# Fitting a minibinder to a secreted protein

How does a small helical protein hold a surface where greasy side chains lie among hydroxyls and acids? Covering nonpolar atoms is favorable, but stripping water from polar ones has a cost. This is the problem posed by our target, a secreted protein, or possibly one domain of it.

Target sequence: MGVAAPAASAVEAHREAKAASQTVDSLRPTADDVRDLVTRMRADGADENQIREFEQYAKQLDNPHQRHKRALGMGTIIRKLVVAGLRHGGSWAGKIVGKVSKKSGDFIARNGGKIADAIEDVEGWSETALTVAMVHAGVPTDIANDIAKAIMLIAL

Starting minibinder: SLREEADRILSRIIRILLSRQKRGDTDPVKINAIIAYFRRVMKSFPSEIRKDFRKLIEIFKELRDQ

This is the structural model for those sequences.
């Protein structure tokens, strides 16, 4: 009585610890992700003010003291990075795609600009507001909800 | 907050939309009833939030008119 419970609990604990570790490591862009994005933005002729903003952010990520000091309050820059990643692609876009189902990732690969356009002007980001904006723009409802969940996980 | 209340309602409406799309259910009587519900509920919210309800109304109208 009870011998099997310890073995099952140990397996569950191991699985939960592995999932938690993988989640933490995959949520944030690296400085290299941001610089790759900037290179793509330049090739696409994107706004110079936004490019400079992202370059400054990459420098902050390279500097442990500044990265630590600025971790709080950076939600707006993360939202801009999500929009730019969806629009311009690259390694950062690949990390965003890694947070959704295969079906949704394939959709992003073909329709990233449409999704970026749909969510860019949403004033109050929430899972439902992003979903509504994407469905209104023609994104299938299940894909829109999947993408919105991933975006909120990253942006919060 | 009003945003959180709206999100709960919108989440339910999104689930209804997905279910009807999966079934191919475009019955105009049922869809018009859902639209009437949206219009009643959205009156409780400020204009920024009402925009989300109006977008869903447009989507349900498109589903109905298929």
């Amino acid at each position: 009585m009870g011998v099997a419970a310890p073995a099952a609990s140990a397996v569950e604990a191991h699985r939960e610890a592995k999932a938690a570790s993988q989640t933490v490591d995959s949520l944030r862009p690296t400085a290299d992700d941001v610089r790759d994005l900037v290179t793509r933005m330049r090739a696409d002729g994107a706004d110079e003010n936004q490019i400079r903003e992202f370059e400054q952010y990459a420098k902050q990520l390279d500097n442990p003291h500044q990265r630590h000091k600025r971790a709080l309050g950076m939600g707006t820059i993360i939202r801009k990075l999500v929009v730019a990643g969806l629009r311009h692609g690259g390694s950062w876009a690949g990390k965003i795609v890694g947070k959704v189902s295969k079906k949704s990732g394939d959709f992003i690969a073909r329709n990233g600009g449409k999704i970026a356009d749909a969510i860019e002007d949403v004033e109050g980001w929430s899972e439902t507001a992003l979903t509504v904006a994407m469905v209104h723009a023609g994104v299938p409802t299940d894909i829109a909800n999947d993408i919105a969940k991933a975006i909120m996980l990253i942006a919060l | 907050s009003l945003r959180e209340e709206a999100d709960r309602i919108l989440s339910r409406i999104i689930r209804i939309l997905l279910s009807r799309q999966k079934r191919g259910d475009t019955d105009p009587v049922k869809i018009n009833a859902i639209i009437a519900y949206f219009r009643r509920v959205m009156k409780s919210f400020p204009s920024e939030i009402r925009k989300d309800f109006r977008k869903l109304i447009e989507i349900f109208k498109e589903l109905r008119d298929q």

The binder has 66 residues, so every higher number below belongs to the target. All structures and binding effects here come from computation rather than experiment. Each variant is made from, and compared with, the template, the best design so far.

## 1. E62R

Problem: What happens when E62R reverses a charge on binder helix 3?

Solution: The mutation is predicted to improve binding and enters the template. The starting design has no reliable pose, whereas R62 lies against target H136 and hydrogen-bonds to its backbone. Arginine's long reach and donor groups plausibly supply an anchor.

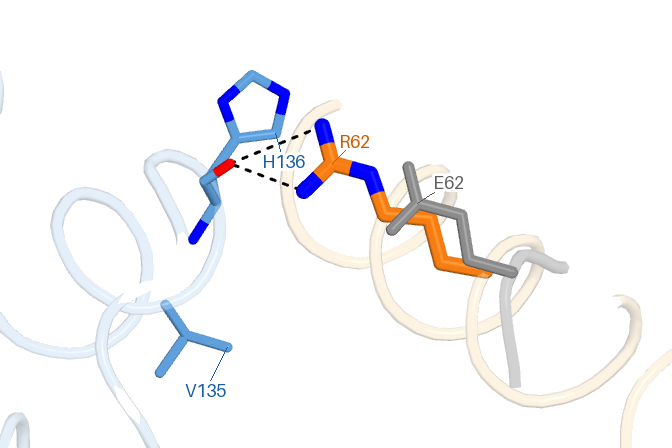
E62R near target V135 and H136, with the old side chain gray, the new one orange and target residues blue. The close-ups each come from a single predicted structure, whose polar contacts are dashed; the text goes by what most predictions agree on, which may be fewer bonds.

## 2. E48H

Problem: How does E48H, exchanging an acid for a ring on helix 3, fare?

Solution: It is expected to enhance affinity, and we keep it. E48 puts a negative charge beside target E123. The largely neutral histidine preserves that contact, probably with less repulsion.

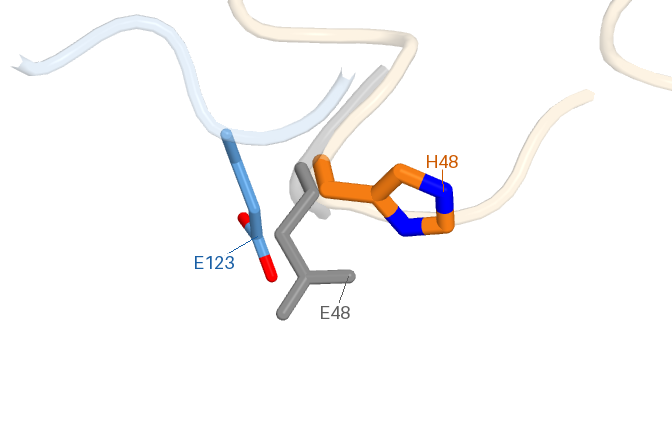
E48H beside target E123.

## 3. Q21S

Problem: What follows when Q21S shortens a polar side chain on helix 1?

Solution: This is predicted to impair binding severely. Q21 hydrogen-bonds to target T141, and the variant cannot be placed with confidence. Serine can also form hydrogen bonds but presumably lacks the reach.

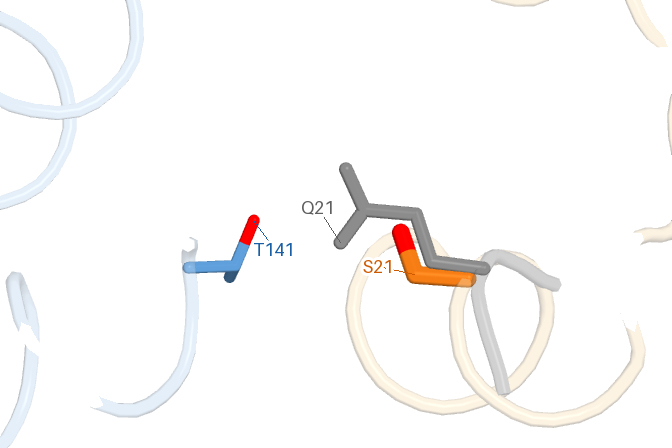
Q21S beside target T141.

## 4. L18S

Problem: What about L18S, which makes a helix 1 position small and polar?

Solution: Reduced affinity is expected. L18 rests against target T141 and D142, while the serine variant has no dependable pose. A hydroxyl may be poorly suited to this contact, or may weaken the helix.

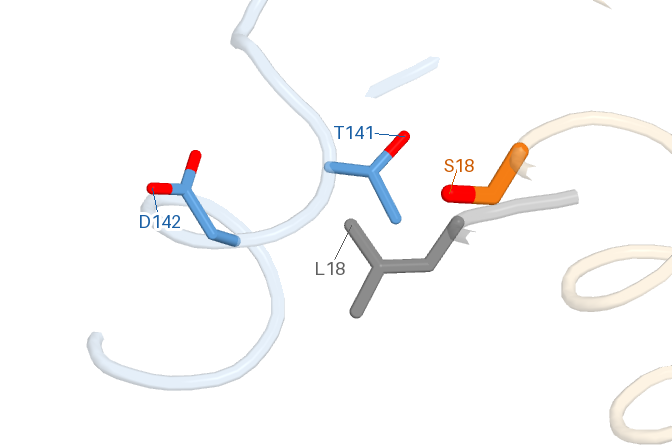
L18S with target T141 and D142.

## 5. L17V

Problem: L17V trims a carbon from helix 1. With what effect?

Solution: The change is predicted to be very damaging. L17 only grazes target V135 and T141, yet the pose becomes uncertain with valine. Such light contacts do not explain so large a loss.

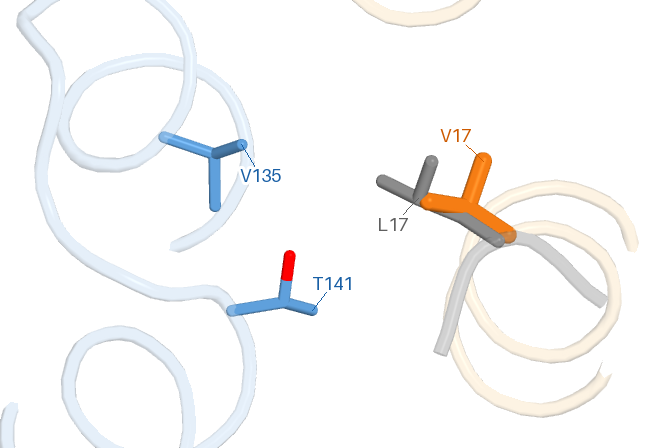
L17V near target V135 and T141.

## 6. R3F

Problem: What does an aromatic ring do early in helix 1, in R3F?

Solution: It is predicted to impair binding. R3 brushes target G124, S126, T128 and A129, whereas F3 settles against G124. That packing may not repay the loss of a flexible, charged group beside a polar loop.

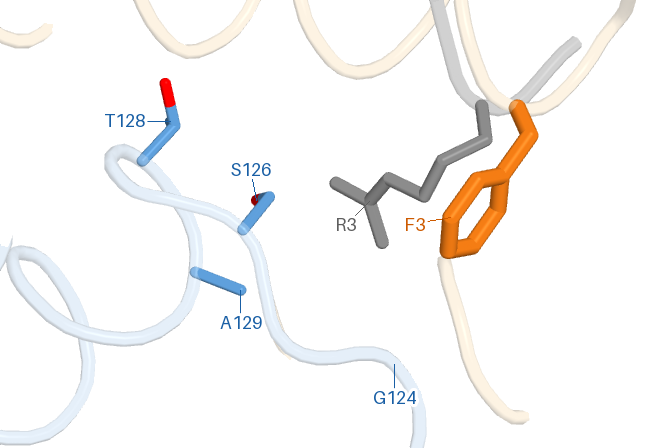
R3F with target G124, S126, T128 and A129.

## 7. I59L

Problem: Does swapping isomers on helix 3, as I59L does, matter?

Solution: Affinity is expected to fall sharply. I59 sits against target V135 and H136, but no trustworthy pose emerges with leucine. Since size and greasiness are preserved, the position of the branch probably matters.

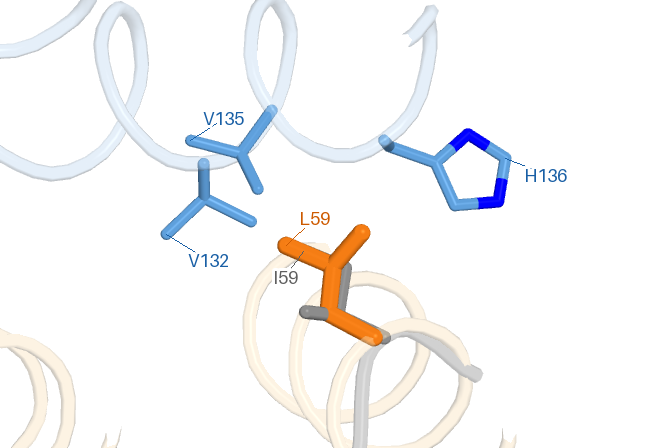
I59L, with the variant laid onto the template's pose, near target V132, V135 and H136.

## 8. L56Y

Problem: How does helix 3 respond to a larger side chain, L56Y?

Solution: Tyrosine is predicted to be highly damaging. L56 contacts target V132, and the variant lacks a convincing placement. A rigid, hydroxyl-tipped ring may not fit the space that leucine occupies.

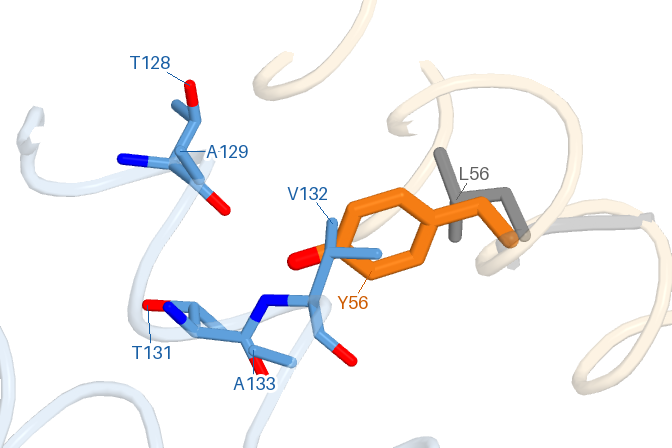
L56Y, with the variant laid onto the template's pose, near target T128, A129, T131, V132 and A133.

## 9. I59V

Problem: What if position 59 loses a carbon, through I59V?

Solution: This is predicted to be advantageous, and the variant becomes the template. Valine retains the contacts with target V135 and H136 and, like isoleucine, branches next to the backbone, perhaps fitting more comfortably. Elsewhere, binder D7 trades its hydrogen bond to target T128 for packing, and binder I14 loses contact with T128.

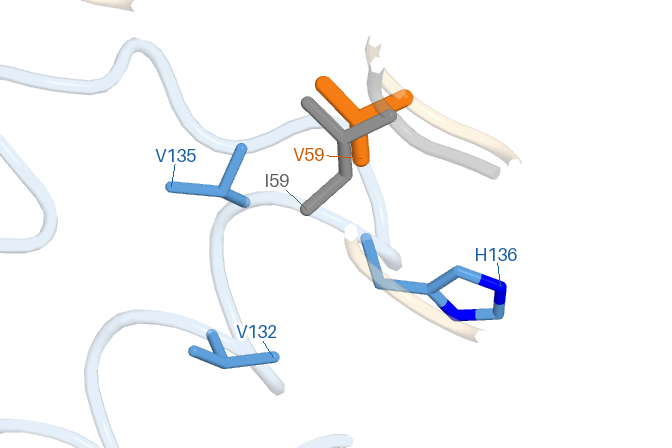
I59V with target V132, V135 and H136.

## 10. D52P

Problem: What comes of D52P, replacing an acid in helix 3 with proline?

Solution: It is expected to reduce affinity. D52 only skims target A129 and V132, while P52 presses against V132. Binder D7 and I14 recover their earlier contacts with T128, but binder L10 leaves T128 and binder K51 loses its salt bridge to target E123. These losses, or helix strain from proline, may outweigh the gains.

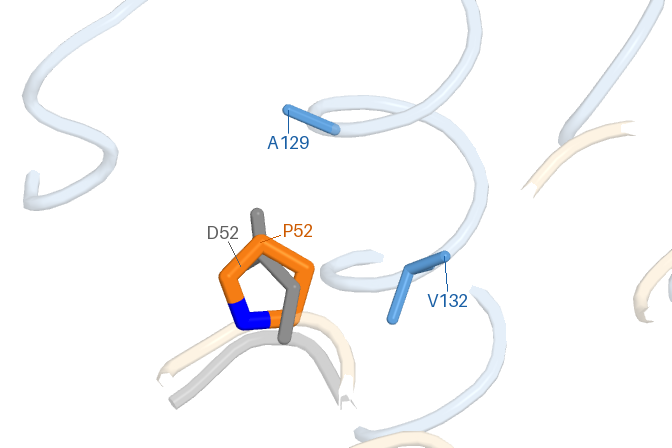
D52P near target A129 and V132.

## 11. L18A

Problem: How does L18A, which leaves just a methyl group, compare?

Solution: It is predicted to be tolerated, with essentially no change, so the template keeps leucine. Both residues touch target T141. Set beside serine, alanine suggests that nonpolar character or helix preference matters more here than size.

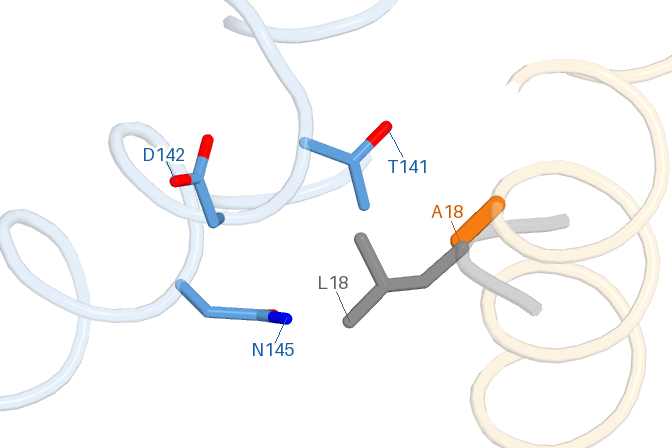
L18A with target T141, D142 and N145.

## 12. I14L

Problem: What does moving a branch do on helix 1, in I14L?

Solution: Binding is predicted to improve, and L14 is carried forward. Both isomers meet target T131 and V132, and binder K51 loses its salt bridge to E123. The contacts leave the gain unexplained, though leucine's stronger helix preference may contribute.

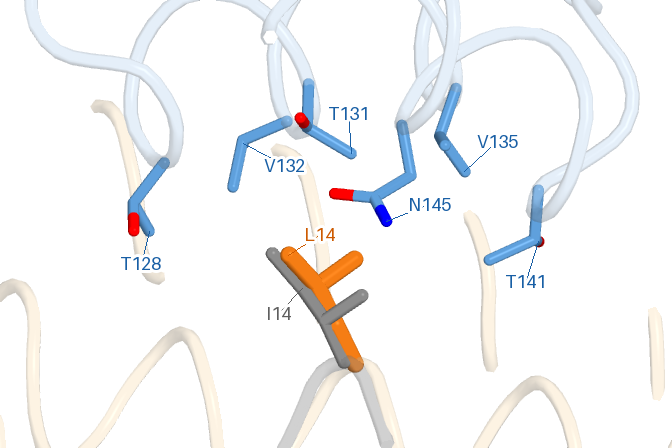
I14L among target T128, T131, V132, V135, T141 and N145.

## 13. K55V

Problem: Suppose K55V puts a compact nonpolar residue on helix 3. What then?

Solution: It is predicted to impair binding greatly. K55 lies along target V132 and H136. Valine touches both and adds V135, but the binder shifts: L18 gains target N145 and D52 gains V132, while D7 and L10 leave T128 and D7 loses its hydrogen bond to S126. Extra local packing seems to come at the expense of helix 1.

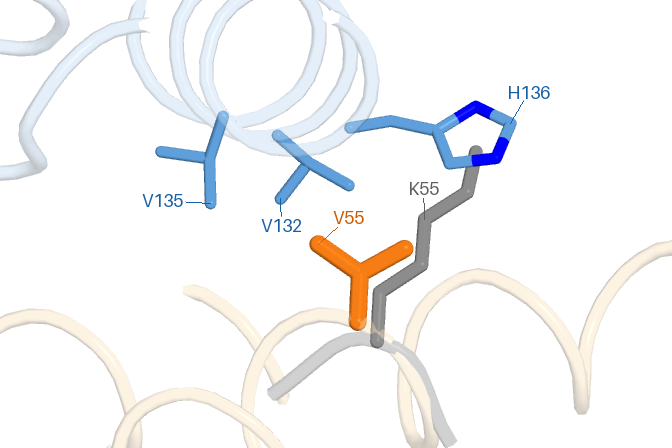
K55V, with the old binder laid onto the new pose, near target V132, V135 and H136.

## 14. K55A

Problem: And how does the unbranched alternative, K55A, fare?

Solution: A large drop in affinity is expected. Alanine keeps only target H136, and the pose moves. Binder L18 gains target D142 and N145, and D52 gains V132, but D7 loses S126 and T128, and L14 loses V132. Both replacements suggest that lysine's long side chain helps set the binder's orientation.

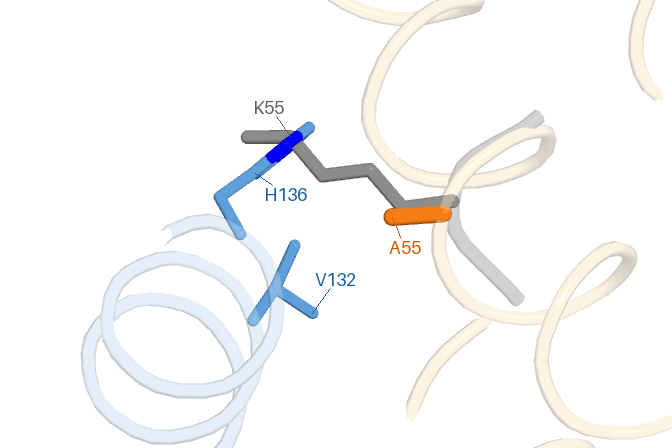
K55A, with the old binder laid onto the new pose, near target V132 and H136.

## 15. V59T

Problem: What happens when V59T swaps a methyl for a hydroxyl?

Solution: The swap is predicted to be severely damaging. Valine contacts target V135 and H136, but threonine keeps only V135. Their shapes are similar, so this position apparently needs nonpolar character as well as the branch.

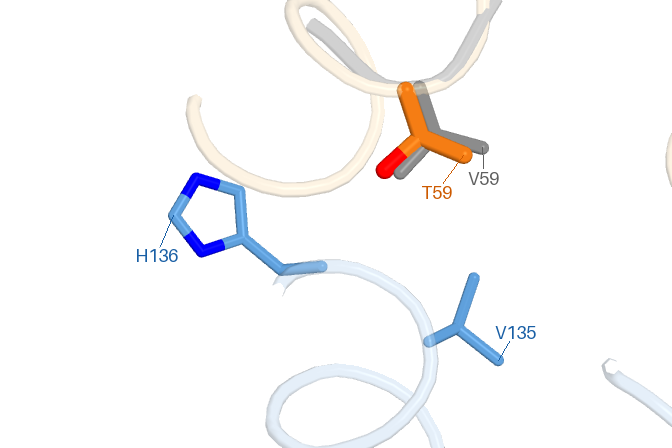
V59T beside target V135 and H136.

## 16. D7S

Problem: How does D7S, trading a carboxylate for a hydroxyl on helix 1, turn out?

Solution: It is expected to reduce affinity markedly. D7 hydrogen-bonds to target S126 and leans on T128, whereas serine only hydrogen-bonds to T128. Aspartate's reach toward the S126 loop, or its charge, may be what counts.

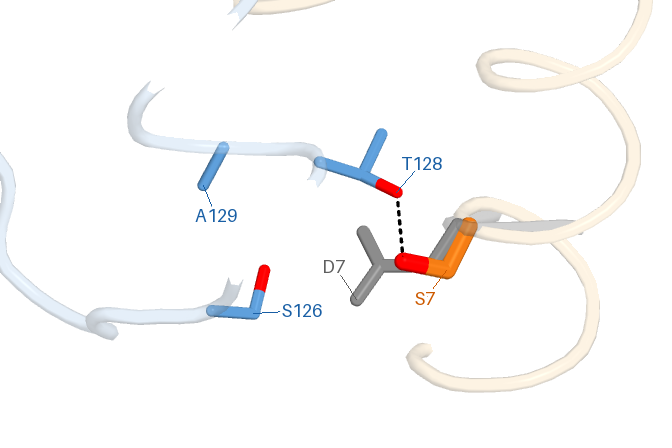
D7S with target S126, T128 and A129.

## 17. I13F

Problem: What does I13F do by placing a ring on helix 1?

Solution: It is predicted to be advantageous and joins the template. Neither residue touches the target consistently, and binder L56 loses its contact with target V132. The interface offers no explanation, although packing within the binder might.

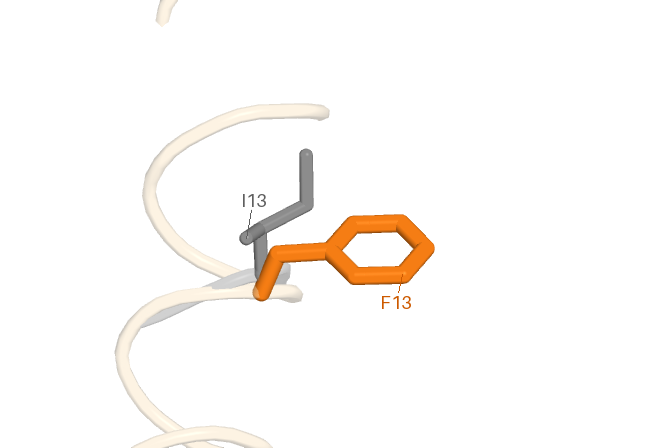
I13F, with no target residue close enough to be drawn.

## What this target wants

The best design combines E62R, E48H, I59V, I14L and I13F. It has a confidently modelled interface and is predicted to bind far better than the start.

Final sequence: SLREEADRILSRFLRILLSRQKRGDTDPVKINAIIAYFRRVMKSFPSHIRKDFRKLIEVFKRLRDQ

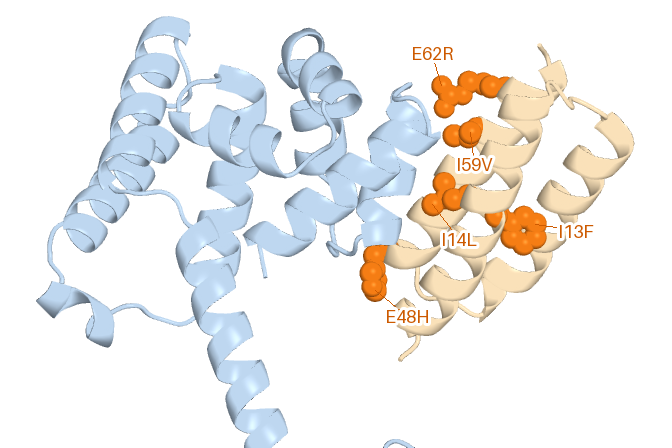
The final complex, with the target pale blue, the binder pale orange and side chains that differ from the start as orange spheres.

On binder helix 1, the predictions favor nonpolar side chains flanked by hydrogen-bonding ones. D7 reaches target S126, and Q21 reaches T141. Between them, L10 covers T128, L14 meets T131 and V132, and either leucine or alanine at 18 touches T141.

On helix 3, they favor histidine over an acid at 48 beside target E123, a long lysine at 55 across V132 and H136, and a small, branched, nonpolar valine at 59 against V135 and H136. Binder E58 also rests on H136, while R62 bonds to that residue's backbone. Away from the interface, phenylalanine is preferred at 13.

The predictions discourage shortening binder residues 7, 17, 21 or 55, placing hydroxyls at 18 or 59, and introducing leucine at 59, phenylalanine at 3, tyrosine at 56 or proline at 52. They favor keeping both helices seated over adding contacts at any one position.